Side-chain replacements in a nanobody against a CHY-type domain

A methionine just beyond a short helix marked the site on our target, a CHY-type domain-containing protein from the Terrabacteria group. Around it lay another methionine, several aromatic rings and a loop bearing two asparagines. Everything said here about structures and binding came from a structure prediction model, and should be taken as a presumably reasonable guess rather than a measurement.

The target sequence was: MPKVYGATVDQETRCTHYNTPFDVIAIKFKCCHKYYPCFKCHNESEKHRPKRWHSDEFDERAILCGVCGYEMPIETYMMTESCPECEAHFNNRCKFHYHHYFEI

The starting nanobody was: QLQLVESGGGLVQPGGSLRLSCEASGFISDDDLSGWYRQAPGKQRELVAFIFGRDTTSYADSVKGRFTISRDNAKNTVYLQMNSLRPEDTAIYYCATKLLTDDEGTPAKVYWGKGTPVTVSS

Predicted structure:
């Protein structure tokens, strides 16, 4: 499993900001290529300005399942309800949360 | 709950065109993710295209320039325009919609249609 940075609270990538049973993903940030559980974790830990993935980059394997360690393309993550490898269920995210990570 | 019904599939010659429709039984908005998948016999289901918002689209490399996804929210319908069809596009095509909410802490939910077959053959 790749290293996950930020204020994690368990082994399944939940953090102090988002820790429901479904908060089991981490996002690789375009700006630094590090996995964080959420944008708040990134922005509290990094000095650089965050960059978002453009839609022509959605084939990037930038989403980590914190349950099993599977890394998936952004486009796969956006259209799934659960991890393709382990079936761990993901949180339903609103448009504004996707906006923090992706140019949409 | 939400039901998706695909239509517009059929038999077409190479180089031809088809327009698939996916009609939803309930309201779909610009905030929802909608997309098309396909599954050929003996192969895994693969993403073909998705649309989010008014202008954010993504396409599989194999269909770029030939397929166009669009939506008409007044009709609760998502379309896939398929041009310059090839035999390798033969598959069952499924539409999918992920309803996004402002409620955090709820599980993600994706609704699937039952599929519409497309055959591209001379």
């Amino acid at each position: 499993m790749p290293k996950v940075y930020g204020a994690t609270v368990d082994q399944e990538t939940r953090c102090t900001h988002y820790n429901t049973p479904f908060d089991v993903i981490a996002i690789k940030f375009k700006c630094c290529h590090k996995y964080y559980p959420c944008f708040k974790c990134h922005n509290e830990s990094e000095k650089h300005r965050p960059k978002r993935w453009h839609s022509d980059e959605f084939d990037e394997r930038a989403i980590l399942c914190g349950v099993c360690g599977y890394e998936m393309p952004i486009e796969t993550y956006m259209m799934t309800e659960s991890c393709p490898e382990c079936e761990a269920h993901f949180n339903n995210r609103c448009k504004f949360h996707y906006h923090h990570y992706f140019e949409i | 709950q939400l039901q998706l019904v695909e239509s517009g599939g059929g038999l077409v010659q190479p180089g031809g065109s088809l327009r698939l429709s996916c009609e939803a039984s309930g309201f779909i908005s610009d905030d929802d993710l909608s997309g098309w998948y396909r599954q050929a016999p003996g192969k895994q289901r693969e993403l073909v295209a998705f649309i989010f918002g008014r202008d954010t689209t993504s396409y599989a490399d194999s269909v770029k320039g030939r397929f166009t996804i669009s939506r008409d929210n007044a009709k609760n319908t998502v379309y896939l325009q398929m041009n310059s069809l090839r035999p390798e596009d033969t598959a069952i095509y499924y539409c999918a919609t992920k309803l996004l909410t402002d409620d955090e802490g709820t599980p993600a939910k994706v609704y699937w249609g039952k599929g519409t077959p497309v055959t591209v053959s001379s």

Residues were numbered sequentially along each chain, without an antibody numbering scheme. That methionine, target M79, lay against binder L33, Y37 and F50, while the binder's CDR3 followed the target loop from H89 to N92. Each design was made from, and compared with, the best so far, which I will call the reference.

We began with A96L, at the base of the binder's CDR3, where alanine only grazed target M79. The predicted effect was negative. The complex could not be modelled with confidence, so I could only infer that leucine needed more room than the space beside the methionine offered.

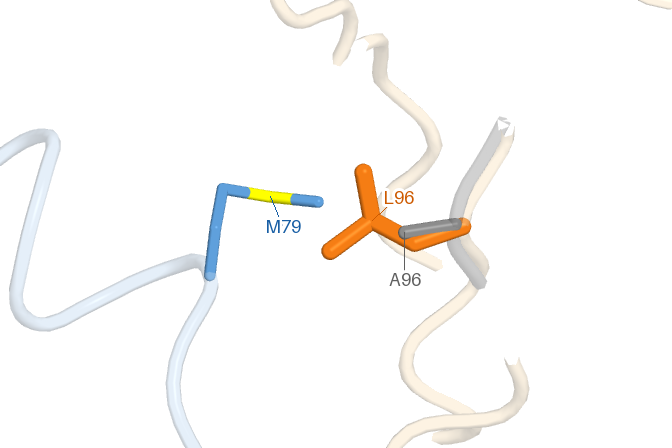
Binder A96L is shown beside target M79, with the old side chain gray, the new one orange and the target blue. In every panel, a dashed line is a polar contact in that particular model; a bond that most other predictions lack is treated as absent in the text.

L100E replaced a CDR3 leucine that rested against target Y98. This design was inferior by the score and had no reliable placement on the target. Presumably a charged carboxylate was a poor substitute for hydrocarbon against the aromatic ring.

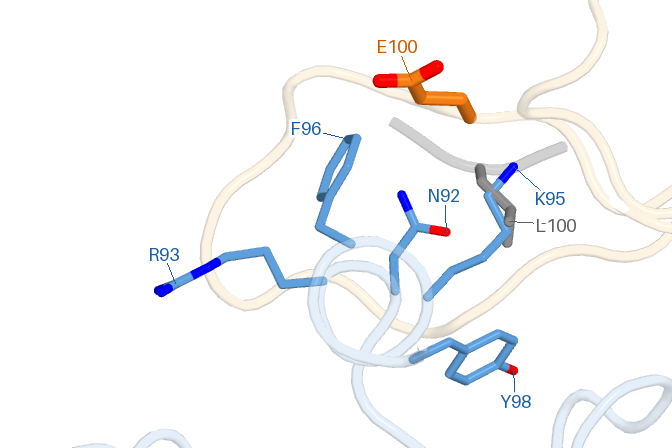
Binder L100E is shown with target N92, R93, K95, F96 and Y98.

In CDR2, T56Y changed a threonine that leaned on the target's terminal residue, I104. The modelled interaction got weaker, leaving the starting nanobody as the reference. No trustworthy arrangement emerged, perhaps because tyrosine was too large for this edge of the site.

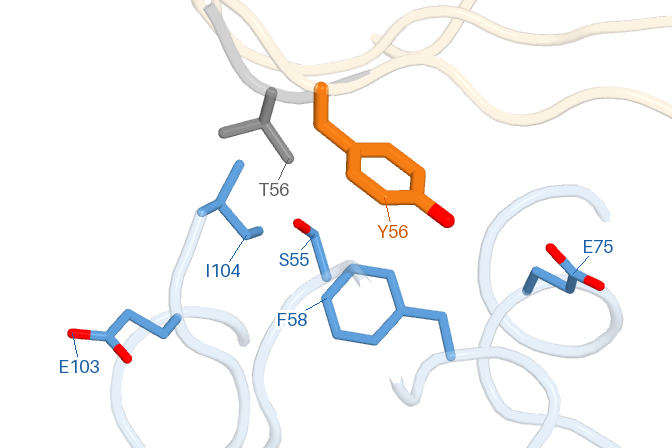
Binder T56Y is shown with target F58, E75, E103 and I104.

Nearby in CDR2, S58V replaced a serine that hydrogen-bonded to target E75. The predicted effect was positive, and this design became the reference. Valine lay against target F58 and E75, while binder F50 lost its contact with that phenylalanine and binder L99 lost a backbone hydrogen bond to target N92. Covering nonpolar surface was probably worth more here than a serine hydrogen bond for which water could compete.

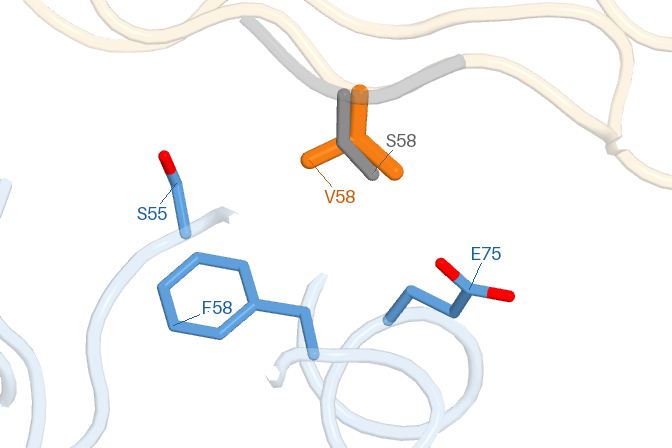
Binder S58V is shown with target S55, F58 and E75.

F52I exchanged a CDR2 phenylalanine that touched target M78, K95, Y98 and I104. The modelled interaction got much stronger, and the replacement was carried forward with V58. Isoleucine retained only the contacts with Y98 and I104, and binder A108 lost a backbone hydrogen bond to target H89. The contacts alone did not explain the gain, though a smaller aliphatic group may have fitted with less strain than the rigid ring.

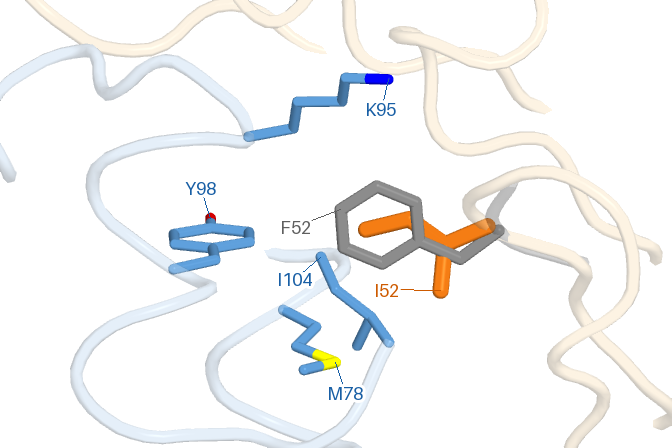
Binder F52I is shown among target M78, K95, Y98 and I104.

G105N added a side chain to a CDR3 glycine whose backbone hydrogen-bonded to target N91. The design was level by the score, so the reference stood. Asparagine touched target T20 and gave up the N91 bond, but the backbones of binder E104 and A108 gained bonds to target N91 and H89, respectively. The loop seemed to have traded comparable interactions.

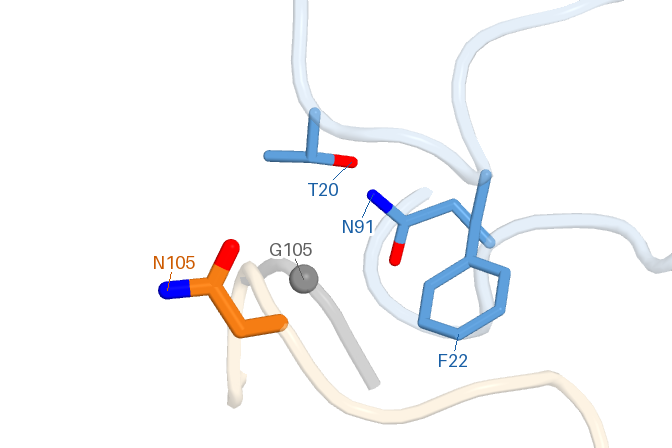
Binder G105N is shown with target T20, F22 and N91.

G105D put a negative charge at the same glycine beside target N91. The predicted effect was neutral, and glycine stayed. Aspartate also met target T20 in place of N91. Hydrogen bonds from binder T101 to target N92 and from binder T106 to target N91 disappeared, while binder L99 and A108 gained contacts along that target loop. Again, gains and losses apparently cancelled.

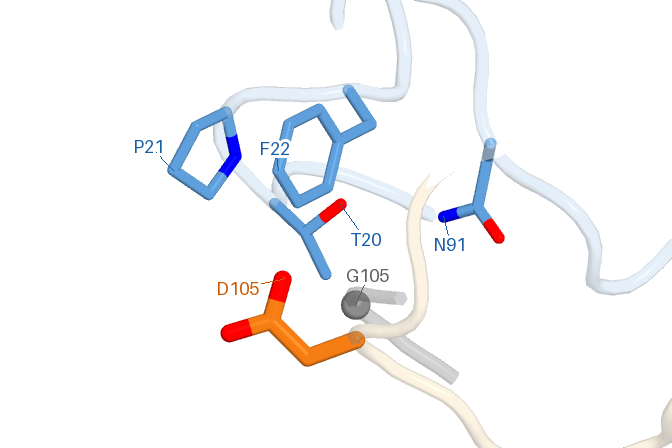
Binder G105D is shown with target T20, P21, F22 and N91.

T101A trimmed a CDR3 threonine that hydrogen-bonded to target N92 and paired its backbone with that of target C94. The modelled interaction got weaker. Alanine still touched N92 but made neither bond, and new contacts from binder L99 and A108 did not compensate. The hydroxyl likely both engaged the asparagine and helped align the neighbouring backbone.

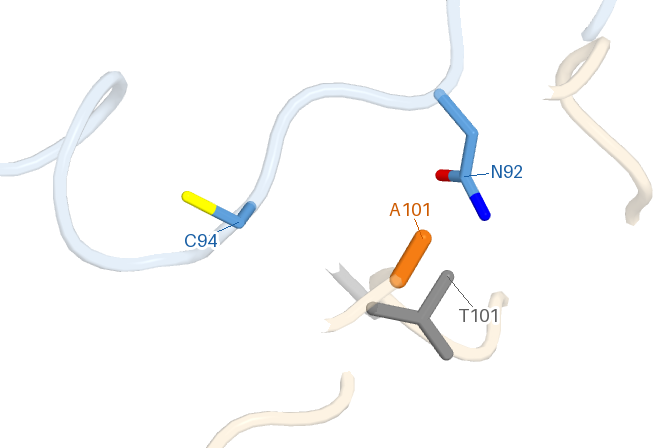
Binder T101A is shown with target N92 and C94.

Back in CDR2, V58Y enlarged the valine lying against target F58 and E75. The score was essentially unchanged, and valine was retained. Tyrosine touched the same partners, while binder F50 regained target F58 and binder A108 regained its bond to target H89. This position appeared to accept nonpolar surface from either a small branched side chain or a ring.

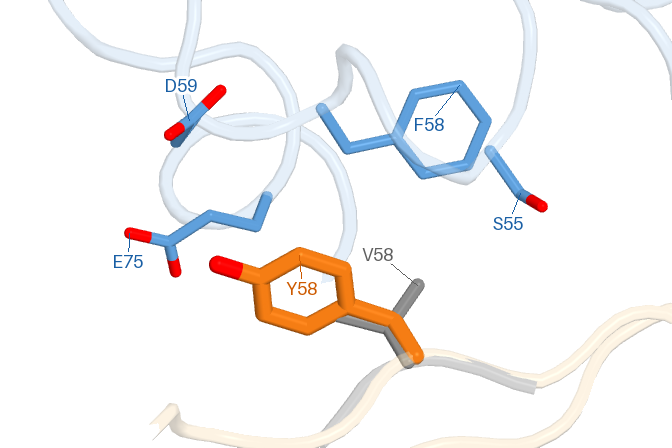
Binder V58Y is shown with target S55, F58, D59 and E75.

L99F changed a CDR3 leucine that only brushed target N92. The modelled interaction stayed about as strong, and the reference was kept. The new residue hydrogen-bonded to N92 through its backbone, and binder A108 settled against that asparagine too. The ring itself found no partner, suggesting that this side chain contributed little to the interface.

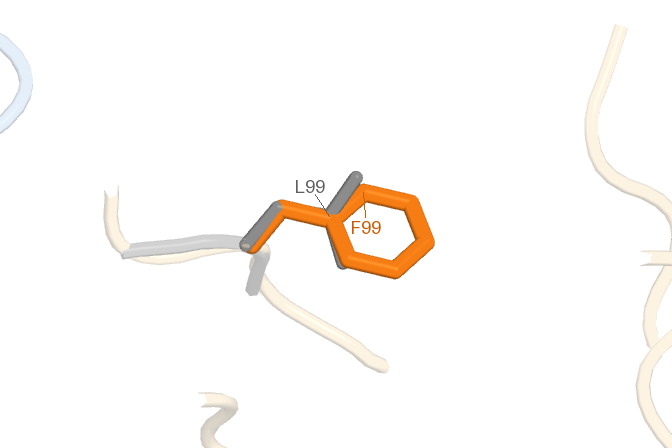
Binder L99F is shown with no target residue near enough to be drawn.

P107H replaced the CDR3 proline nestled against target F22 and H89. The predicted effect was strongly negative, and the binder's placement became uncertain. Proline restricts the backbone and offers a compact surface to aromatic rings, and histidine plausibly sacrificed both advantages.

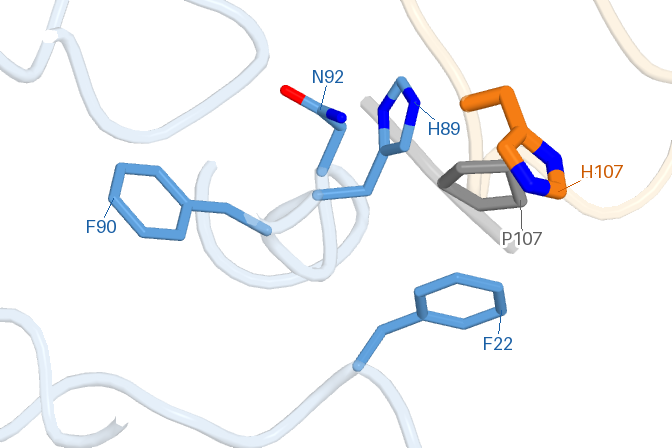
Binder P107H is shown with target F22, H89, F90 and N92.

K109H altered a CDR3 lysine that made only glancing contact with target E81 and N92. The design was far inferior by the score. Histidine still skimmed E81, and so small a contact change did not explain the result. Losing positive charge near the glutamate, or disturbing the loop's shape, remained possibilities.

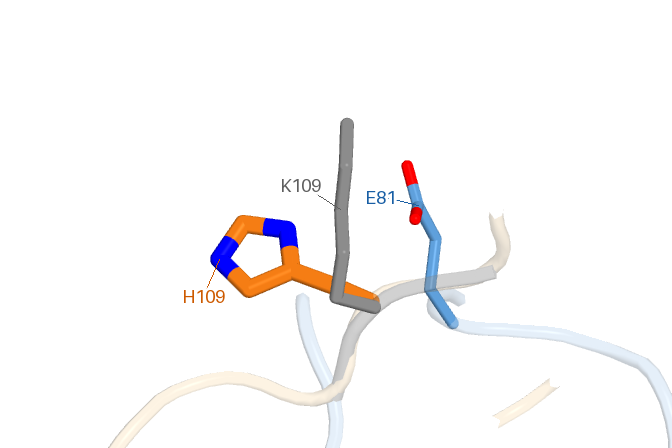
Binder K109H is shown beside target E81.

K98Y exchanged a CDR3 lysine that hydrogen-bonded to the backbones of target M78 and T80, as well as to target Y98. The modelled interaction got much weaker, with no dependable structure for the complex. Lysine's flexible chain ends in an ammonium group able to donate to several oxygens at once, an arrangement that tyrosine probably could not reproduce.

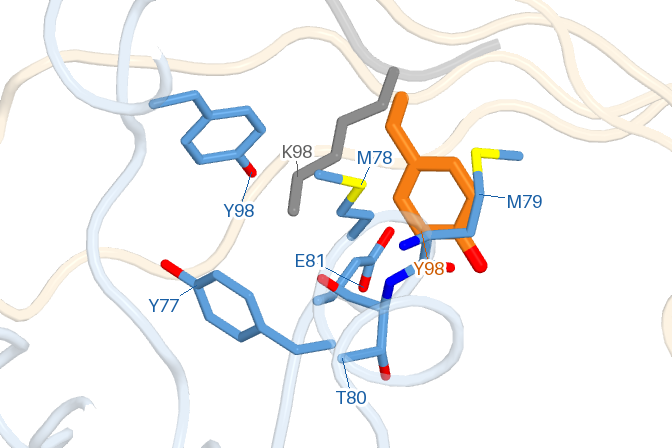
Binder K98Y is shown overlaid on the reference pose, with target Y77, M78, M79, T80, E81 and Y98.

V110H replaced a CDR3 valine that sat against target T80 and bonded through its backbone to target E81. The predicted effect was large and negative. No convincing bound arrangement was found, but a bigger, more polar ring may have kept the backbone from approaching the glutamate.

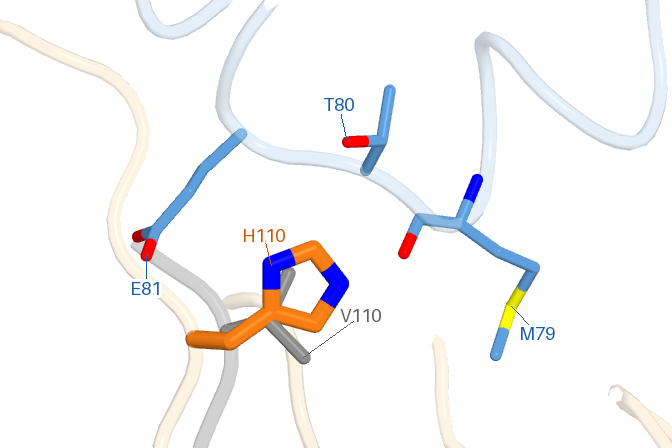
Binder V110H is shown with target M79, T80 and E81.

L100M revisited the CDR3 leucine, which in the current reference touched target C94, K95 and Y98. This design was inferior by the score. Methionine kept only the Y98 contact. Hydrophobicity alone thus seemed insufficient, as the unbranched chain apparently filled this space less well than leucine's forked end.

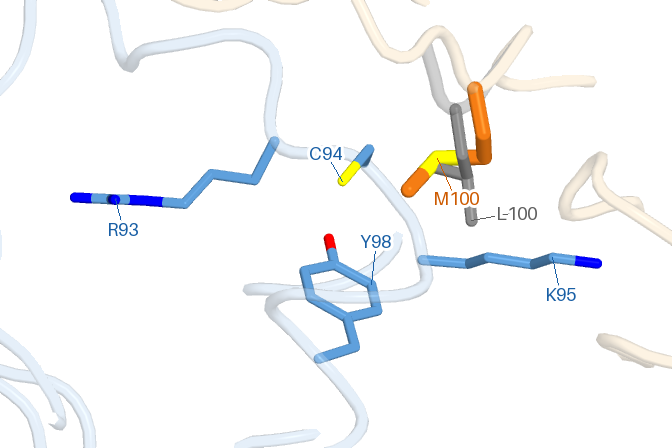
Binder L100M is shown with target R93, C94, K95 and Y98.

A108N enlarged a CDR3 alanine that touched target E81 and shared a backbone hydrogen bond with target F90. The modelled interaction became far weaker, and the binder could not be positioned reliably. With the two backbones so close, there was probably little room for more than a methyl group.

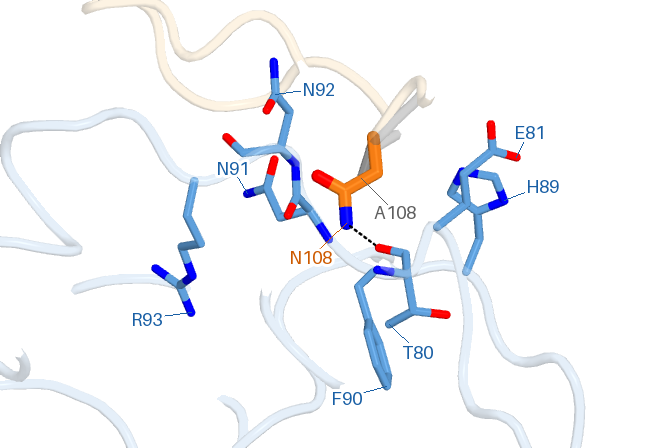
Binder A108N is shown with target T80, E81, H89, F90, N91 and N92.

In CDR1, L33V shortened a leucine lying across target M78 and M79. The design was superior by the score and became the reference. Valine touched only M79, while binder I52 now reached target M78, and binder K98 moved a hydrogen bond from the backbone of target M78 to that of Y77. The smaller side chain may have let its neighbours settle more comfortably around the methionines.

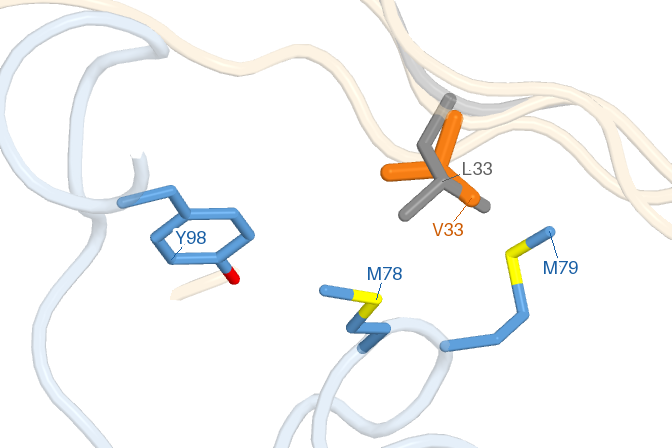
Binder L33V is shown with target M78, M79 and Y98.

On that background, L100I moved the branch point of the CDR3 leucine contacting target C94, K95 and Y98. The predicted effect was negative. Isoleucine kept C94 and Y98 but lost K95, and binder T101 lost its backbone pairing with target C94. Branching next to the main chain may have displaced the loop, consistent with a position that favored leucine's particular shape.

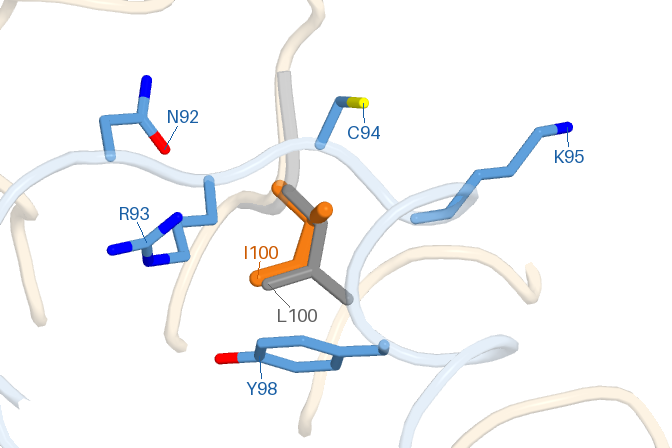
Binder L100I is shown with target N92, R93, C94, K95 and Y98.

A108Y put an aromatic ring on the CDR3 alanine next to target E81 and the backbone of target F90. By the score it was far inferior, and no credible complex was obtained. As with asparagine, crowding was the likeliest explanation, since two quite different larger side chains had fared similarly.

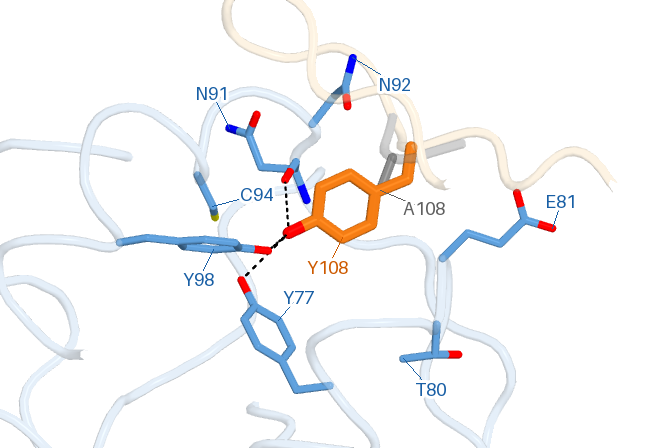
Binder A108Y is shown with target Y77, T80, E81, N91, N92, C94 and Y98.

The best design overall carried L33V, F52I and S58V. It was far superior to the start by the score, and its interface was predicted with confidence.

Its sequence was: QLQLVESGGGLVQPGGSLRLSCEASGFISDDDVSGWYRQAPGKQRELVAFIIGRDTTVYADSVKGRFTISRDNAKNTVYLQMNSLRPEDTAIYYCATKLLTDDEGTPAKVYWGKGTPVTVSS

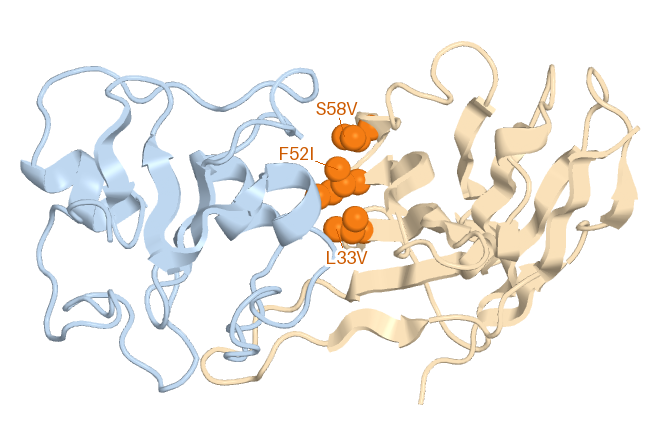
The whole final complex is shown with the target pale blue, the binder pale orange and the side chains that differ from the start as orange spheres.

So what did this target want from a binder? In CDR1 and CDR2, the predictions favored compact hydrophobic side chains: valine at 33 against target M79 and, with the largest gain, isoleucine at 52 against target M78, Y98 and I104. At binder position 58, valine or tyrosine served equally against target F58 and E75. Binder Y37, L47 and F50 completed this patch, and binder D31 formed a salt bridge with target K95, though none of those was varied.

In CDR3, the predictions favored keeping lysine at 98 for the target's backbone oxygens, leucine at 100 against target C94, K95 and Y98, and threonine at 101 for target N92. Further along, they favored binder P107 against target F22 and H89, a small A108 beside the target backbone, V110 by target T80 and E81, and K109 for less clear reasons. Binder positions 99 and 105 tolerated the replacements tried. The changes to avoid, as modelled, were added bulk at binder positions 56, 96 and 108, tyrosine at 98, histidine at 107, 109 or 110, loss of the hydroxyl at 101, and even conservative replacements of the leucine at 100.